Our target was a nucleotide pyrophosphohydrolase from Clostridium. The site was a helical surface, rich in acidic side chains, with a lysine and aromatic rings among them.

Target sequence: MSEKIEALRTALEYIPKLKKGIKDIYESYESGEYEKGAEIITEASDGFQWIINLIALTKDVLKEELDESELTEKFSEVIEAMENEDYILVGDLFQYEVYPIIENYENVISKSLLN

Starting nanobody: QVQLVESGGGLVQPGGSLRLSCAASGFSSAIYPILSMGWFRQAPGQGLEAVAAIRLRDGSTYYADSVKGRFTISRDNSKNTLYLQMNSLRAEDTAVYYCAAPMGYGGYSPEDFDYWGQGTLVTVSS

Modelled complex:
């Protein structure tokens, strides 16, 4: 129990860094800096996996139901878009689909840590 | 509490070798997104310089050009210990060496690292 709460607190410290990373990815793709954007995706990928695992492991203490598979499904779409060199879609997936999912995770985690 | 504690610094002659250790404690991958670790150094009157880093998932490494071929970063997963083997030491390697870890994975700038040890002094002098 206390380890799960500590992990949720760590997630609240980390999510702003992930959200900034998502914005940086989008801005890189918007400005045509595709190599820079891909580097940021690579750098952030383990962090996104950590969040997915965290949600799965903490479901029993969250005040609202979350589905970590939403994020996994979006990364499958990102990989396909990157393979197709659809750079506009890569950026749009992060900004308009991944970012709101992360914000929802952040909100539910924050509510779950309130008394 | 996440703690990083360096050891193994000291006085060594040019051409000599040292091995630095960084003992990590309070780290749980379920609790903390510590996904890489690295070594930085700061010579007197200089800024922090990235020396080497290792990605914990696959063991991929980074080295500053100034240390390539002379320094080797490694870790012992069973002991949560990061190492820096420093061979063919030069006077310009004199610095305080810091073990550091980012929350998540970032670049190799000091701003990307969130957890820091206290440092261990390496002096290369004849």
């Amino acid at each position: 129990m206390s380890e799960k709460i500590e992990a949720l607190r760590t997630a609240l410290e980390y999510i702003p860094k992930l959200k900034k990373g998502i914005k940086d990815i989008y801005e890189s793709y918007e400005s045509g800096e595709y190599e820079k954007g891909a580097e940021i995706i690579t750098e952030a990928s383990d962090g996104f996996q950590w969040i997915i695992n965290l949600i799965a492991l903490t479901k029993d203490v969250l005040k609202e139901e979350l589905d970590e598979s939403e994020l996994t499904e979006k990364f499958s779409e990102v990989i396909e878009a990157m393979e197709n060199e659809d750079y506009i879609l890569v950026g749009d997936l992060f900004q308009y689909e991944v970012y709101p999912i992360i914000e929802n995770y952040e909100n539910v985690i924050s509510k779950s840590l309130l008394n | 509490q996440v703690q990083l504690v360096e050891s193994g610094g000291g006085l060594v002659q040019p051409g000599g070798s040292l091995r630095l250790s960084c003992a990590a404690s309070g780290f749980s991958s379920a609790i903390y997104p510590i996904l890489s670790m690295g070594w930085f150094r700061q010579a007197p009157g200089q800024g922090l310089e990235a020396v080497a880093a290792i990605r914990l998932r696959d063991g991929s490494t980074y080295y500053a050009d100034s240390v390539k071929g002379r320094f080797t970063i490694s870790r012992d997963n069973s002991k949560n210990t990061l190492y820096l083997q420093m061979n063919s030491l030069r006077a310009e390697d004199t610095a305080v060496y810091y073990c550091a870890a980012p929350m998540g994975y970032g670049g190799y700038s000091p701003e990307d690292f969130d957890y820091w040890g206290q440092g261990t002094l390496v002096t290369v002098s004849s």

All structures and binding changes here were predicted by computer, not measured in the lab. Numbering runs sequentially along each chain, with no antibody scheme, and residues are the binder's unless marked as the target's.

At the start, CDR1 lay against target E3, E6, T10, Y14, D46 and W50. In CDR2, R55 and R57 formed salt bridges with target D46, while CDR3 reached target T10, E13, Y14, K17 and E43. We'll compare each variant with the reference, the best design up to that point.

## Variant 1

With S29->R + P33->S + D112->G, the modelled complex seemed far more loosely bound. P33 had rested against target Y14 and W50, while S29 and D112 made backbone hydrogen bonds to target W50 and K17. Serine may have suited those aromatic rings less than proline did, but no reliable pose emerged.

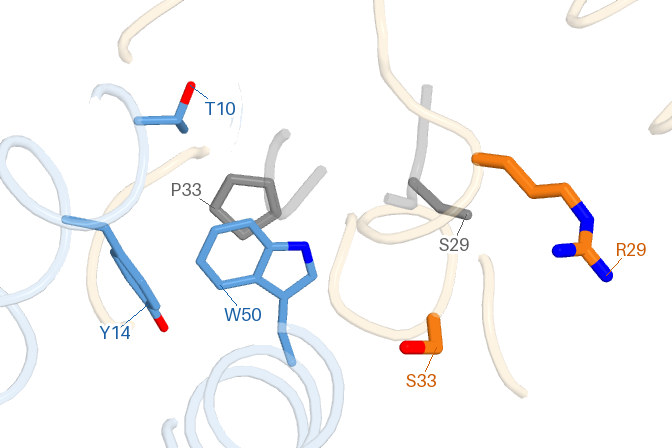
P33->S + S29->R laid onto the reference pose near target T10, Y14 and W50, with old side chains gray, new ones orange and target residues blue. Throughout, dashed lines are the polar contacts of just the one model drawn; a bond that most other predictions lack is treated as absent in the text.

## Variant 2

S29->I + Y32->A + L35->Y was a predicted loss for binding. Y32 had hydrogen-bonded to target E6, which alanine's side chain cannot do, and L35 had leaned on target D46. The new contacts were too uncertain to read.

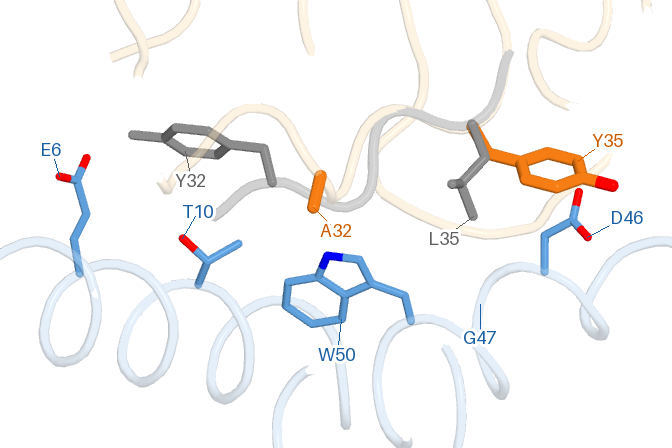
L35->Y + Y32->A laid onto the reference pose near target E6, D46 and W50.

## Variant 3

The Y32->H + L35->F + P102->K variant was predicted to engage the target far more strongly, and became the reference. F35 reached target G47 as well as D46, perhaps because a flat ring fits where glycine leaves a helix exposed. H32 gave up the hydrogen bond to target E6. K102 only grazed target K17 and E43, though its charge may have suited the acidic surface. Y105 also gained contact with target D24. No single replacement could take the credit.

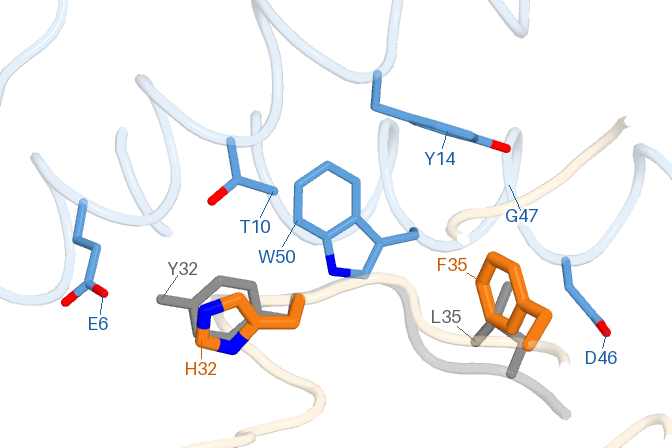
L35->F + Y32->H near target E6, D46 and G47.

## Variant 4

S29->R + Y105->I + G106->M made predicted binding much weaker. R29 kept the backbone bond to target W50, and M106 merely brushed the surface. I105 still touched target G21 and E43 but lost tyrosine's hydrogen bond to target D24. M103 and D112 lost their backbone bonds to target K17, suggesting a disturbed CDR3.

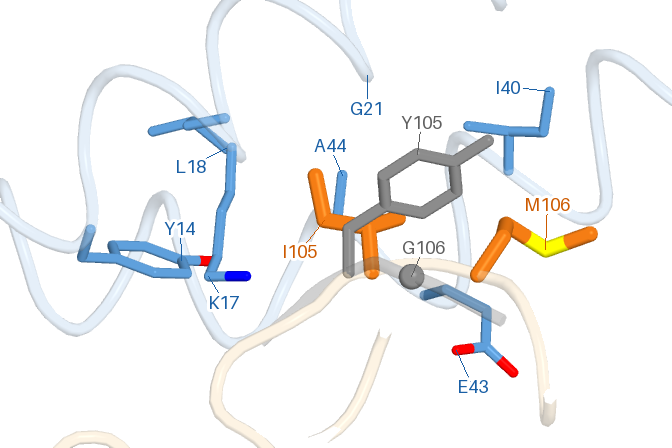
Y105->I + G106->M near target K17, G21 and E43.

## Variant 5

For F35->Y + Y105->L + D114->Y, the computed consequence was a large loss. The replacements added a hydroxyl to the ring beside target D46, removed the tyrosine bonded to target D24, and erased the charge paired with target K17. Without a dependable pose, the cause stayed open.

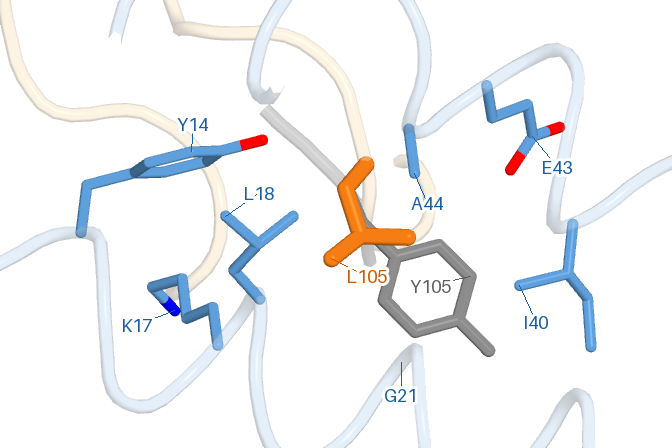
Y105->L near target G21, I40 and E43.

## Variant 6

When S29->V + I31->T + Y105->N was applied, predicted binding went up sharply, and this became the reference. V29 and T31 preserved the backbone bonds to target W50 and T10. N105 gave up tyrosine's reach to target G21, D24 and I40, but stayed against target E43 and hydrogen-bonded to target D46. A short amide donating to a carboxylate plausibly helped. However, H32 also settled against target T10 and Y115 bonded to target E13, so the gain belonged to the whole set.

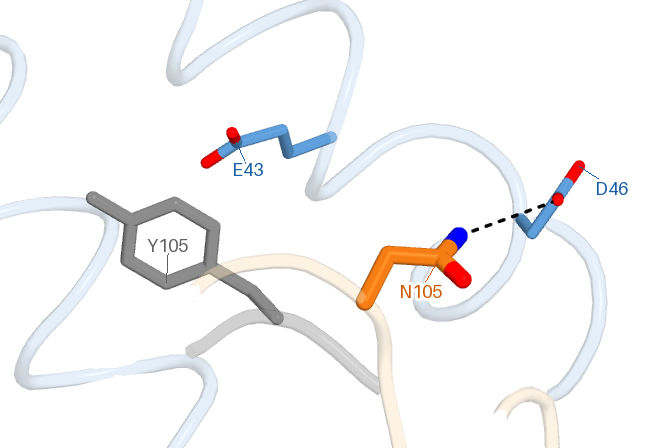
Y105->N near target E43 and D46, with the old binder laid onto the new pose.

## Variant 7

With T31->L + F35->I + M103->I, the modelled complex seemed much looser, with no trustworthy pose. T31 had contacted target E3 and E6, F35 target D46, and M103 target E13 and Y14. Branched hydrocarbons may have fitted those surfaces poorly.

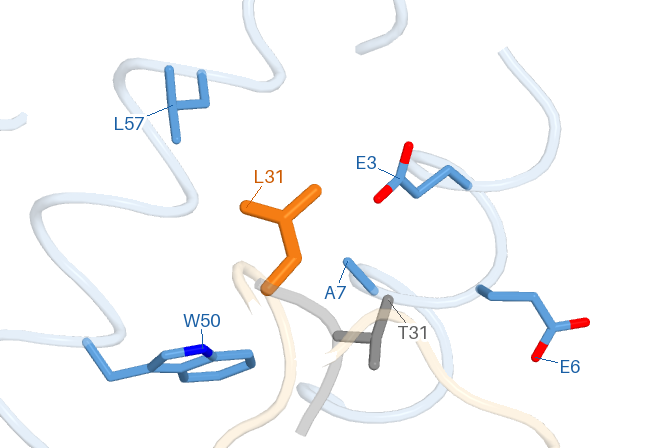
T31->L near target E3, E6 and A7.

## Variant 8

A30->Y + N105->K + D112->I was a large predicted loss. A30 had scarcely met the target, whereas N105 had bonded to target D46, and D112 had made a backbone bond to target K17. Lysine might look attractive near acids, but the pose was too uncertain to show any pairing.

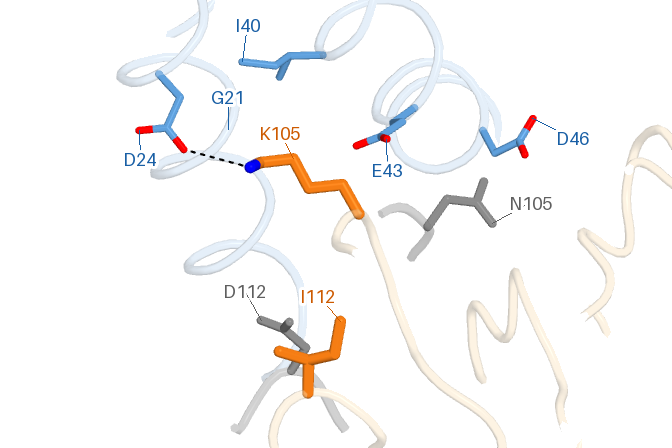
N105->K + D112->I near target D24, E43 and D46.

## Variant 9

The A30->Y + H32->T + M103->Y variant was computed to engage far less strongly than the reference. Y30 reached target L57, and Y103 hydrogen-bonded to target E13. But T32 lost histidine's packing against target E6 and T10, and T31 let go of target E3, E6 and T10. The new contacts apparently could not offset a loosened CDR1.

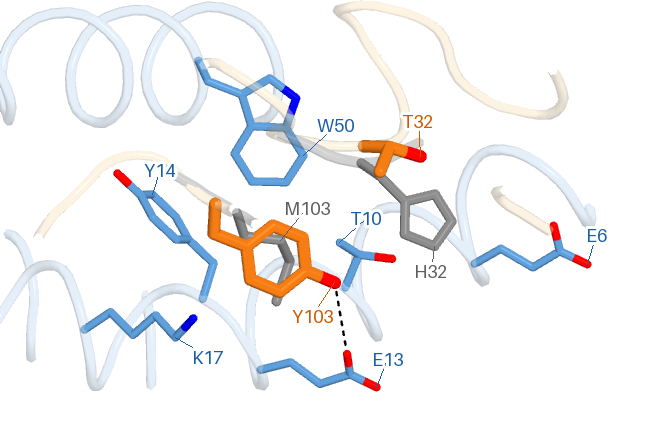
M103->Y + H32->T near target E6, T10 and E13.

## Variant 10

H32->Y + F35->H + R57->H made modelled binding far weaker. Y32 kept the packing and added a hydrogen bond to target E6. The likelier trouble lay at target D46, where H35 lost contact and H57, usually neutral, offered packing in place of a salt bridge.

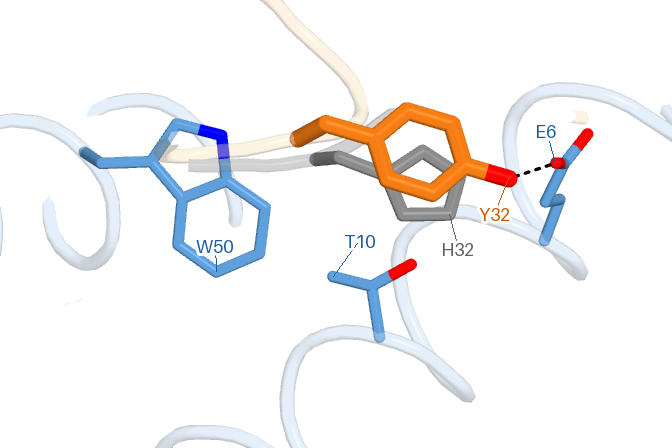
H32->Y near target E6, T10 and W50.

## Variant 11

For S28->N + P33->M + K102->Y, the predicted result was a large loss, with the pose unresolved. S28 and K102 had only skimmed the target. That cast suspicion, without proof, on losing the rigid proline against target Y14 and W50.

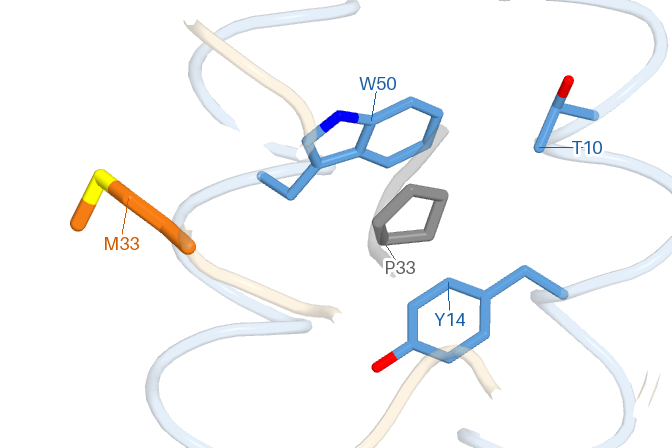
P33->M laid onto the reference pose near target T10, Y14 and W50.

## Variant 12

When T31->I + F35->L + N105->F was applied, expected binding fell steeply. F105 spread across target Y14, K17, L18, G21, E43 and A44, but lost the hydrogen bond to target D46. L35 made no lasting contact, and backbone bonds to target T10 and K17 vanished. Broader packing seemingly did not repay those losses.

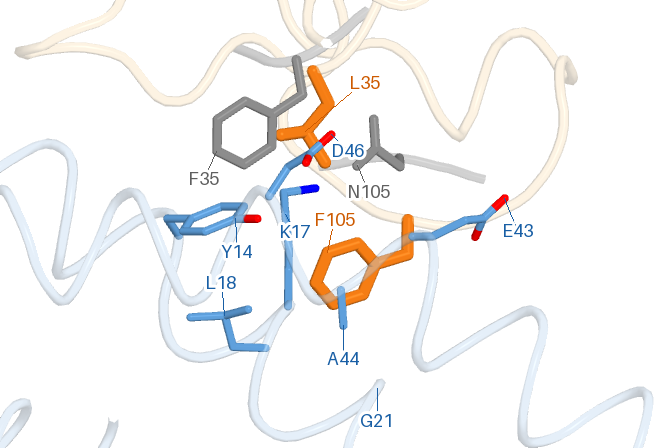
N105->F + F35->L near target Y14, E43 and D46, with the old binder laid onto the new pose.

## Variant 13

With G26->A + F35->L + D112->T, the computed complex seemed far more loosely bound. G26 had been peripheral, so losing the ring against target D46 or altering the loop beside target K17 seemed likelier causes. No clear pose settled the question.

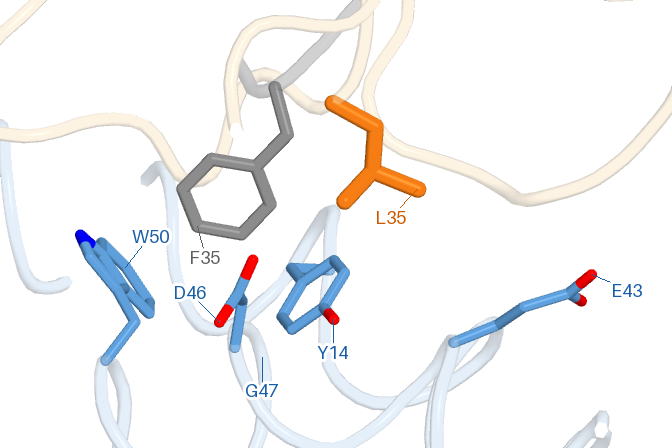
F35->L near target D46, G47 and W50.

## Variant 14

F35->P + M103->W + N105->V was a heavy loss for predicted binding. W103 and V105 both found packing, and K102 gained a salt bridge to target E43. Yet neither P35 nor V105 held target D46, and V29 lost its bond to target W50, which may have mattered more.

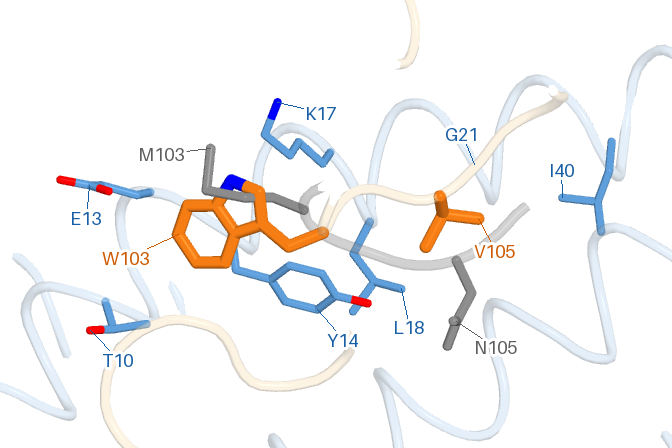
N105->V + M103->W near target Y14, K17 and L18, with the old binder laid onto the new pose.

## Variant 15

The F35->K + G104->N + N105->P variant was predicted to engage much less strongly, and could not be placed reliably. It removed the ring and amide that had met target D46. Losing glycine while adding proline may also have strained CDR3.

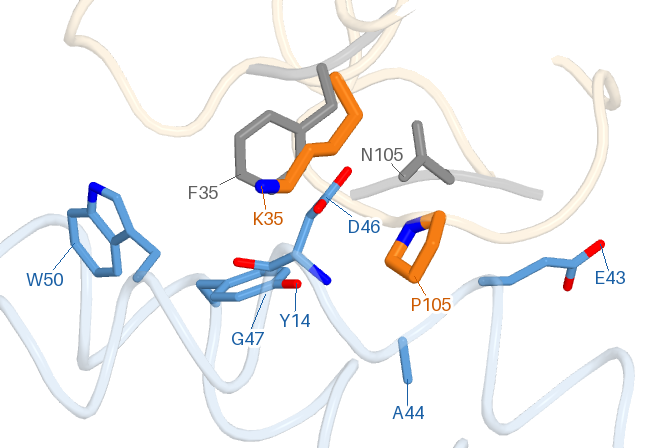
N105->P + F35->K laid onto the reference pose near target E43, D46 and G47.

## Variant 16

F35->H + G104->D + Y115->H made computed binding much weaker. Where glycine had grazed target Y14, D104 made a backbone bond, but it brought negative charge near target D46, a probable repulsion. H35 lost contact, and H115 lost the hydrogen bond to target E13. The binder shifted, and T31 left target E3 and E6.

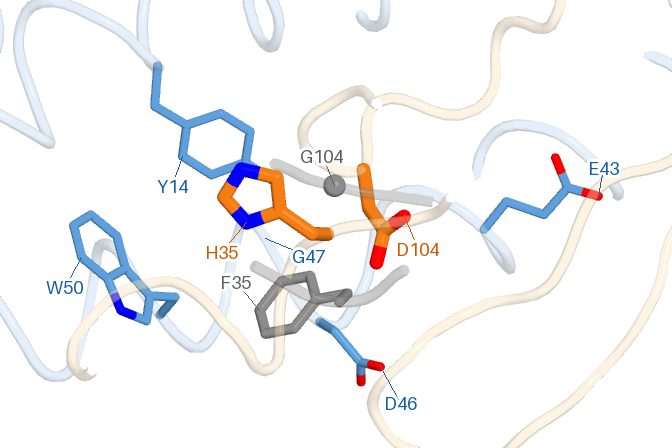
G104->D + F35->H near target Y14 and D46.

## Variant 17

For S28->T + F35->W + R57->S, the modelled consequence was a large loss. T28 remained marginal, and W35 extended the ring's packing from target D46 to G47 and W50. Short, uncharged S57 held nothing steadily, which made the lost salt bridge to target D46 the leading suspect.

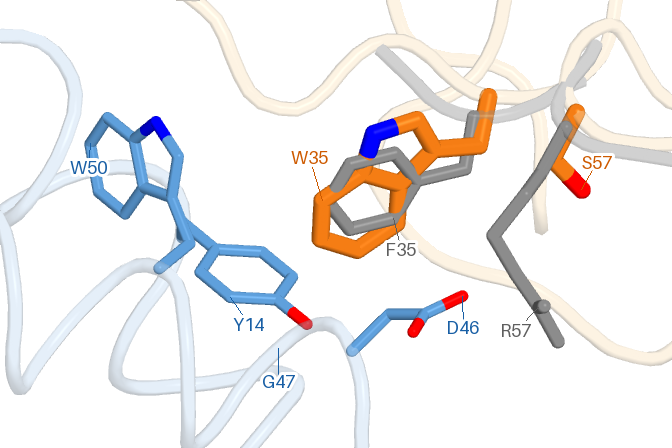
F35->W + R57->S near target D46, G47 and W50.

## Variant 18

When T31->A + R57->Y + G104->A was applied, predicted binding dropped sharply. A31 kept the backbone bond to target T10 but no longer packed against target E3 and E6. Y57 touched target D46 without a salt bridge. A104 gained a backbone bond to target Y14, while M103 and D112 lost theirs to target K17, so the damage may have been spread across the loops.

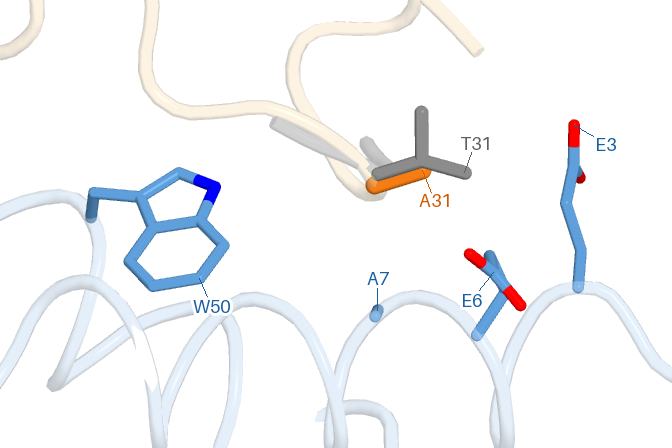
T31->A near target E3, E6 and A7.

## What the predictions favored

The best design was variant 6, carrying S29->V + I31->T + Y32->H + L35->F + P102->K + Y105->N. It had a confidently modelled interface and far stronger predicted binding than the start.

Final sequence: QVQLVESGGGLVQPGGSLRLSCAASGFSVATHPIFSMGWFRQAPGQGLEAVAAIRLRDGSTYYADSVKGRFTISRDNSKNTLYLQMNSLRAEDTAVYYCAAKMGNGGYSPEDFDYWGQGTLVTVSS

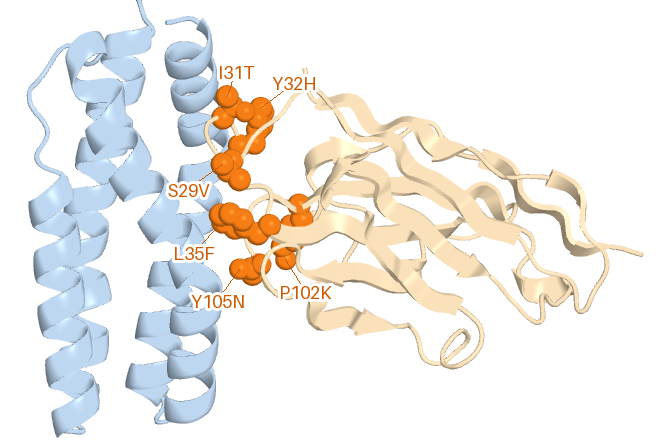
The final complex, with the target pale blue, the binder pale orange and side chains that differ from the start as orange spheres.

So what did this target want? Replacements always came in groups, so each preference is an inference. Around target D46, the predictions favored a phenyl ring at 35, a positive arginine at 57 and a small hydrogen-bonding amide at 105. In CDR1 they favored threonine at 31 and histidine at 32 along target E6 and T10, proline at 33 against target Y14 and W50, and a backbone bond between position 29 and target W50. In CDR3 they favored flexible methionine at 103 over target E13 and Y14, glycine at 104, aspartates at 112 and 114 by target K17, and tyrosine at 115 bonded to target E13.

They disfavored placing negative charge beside target D46, removing the ring or arginine that met it, and trading the backbone bonds to target T10 and K17 for more hydrophobic packing.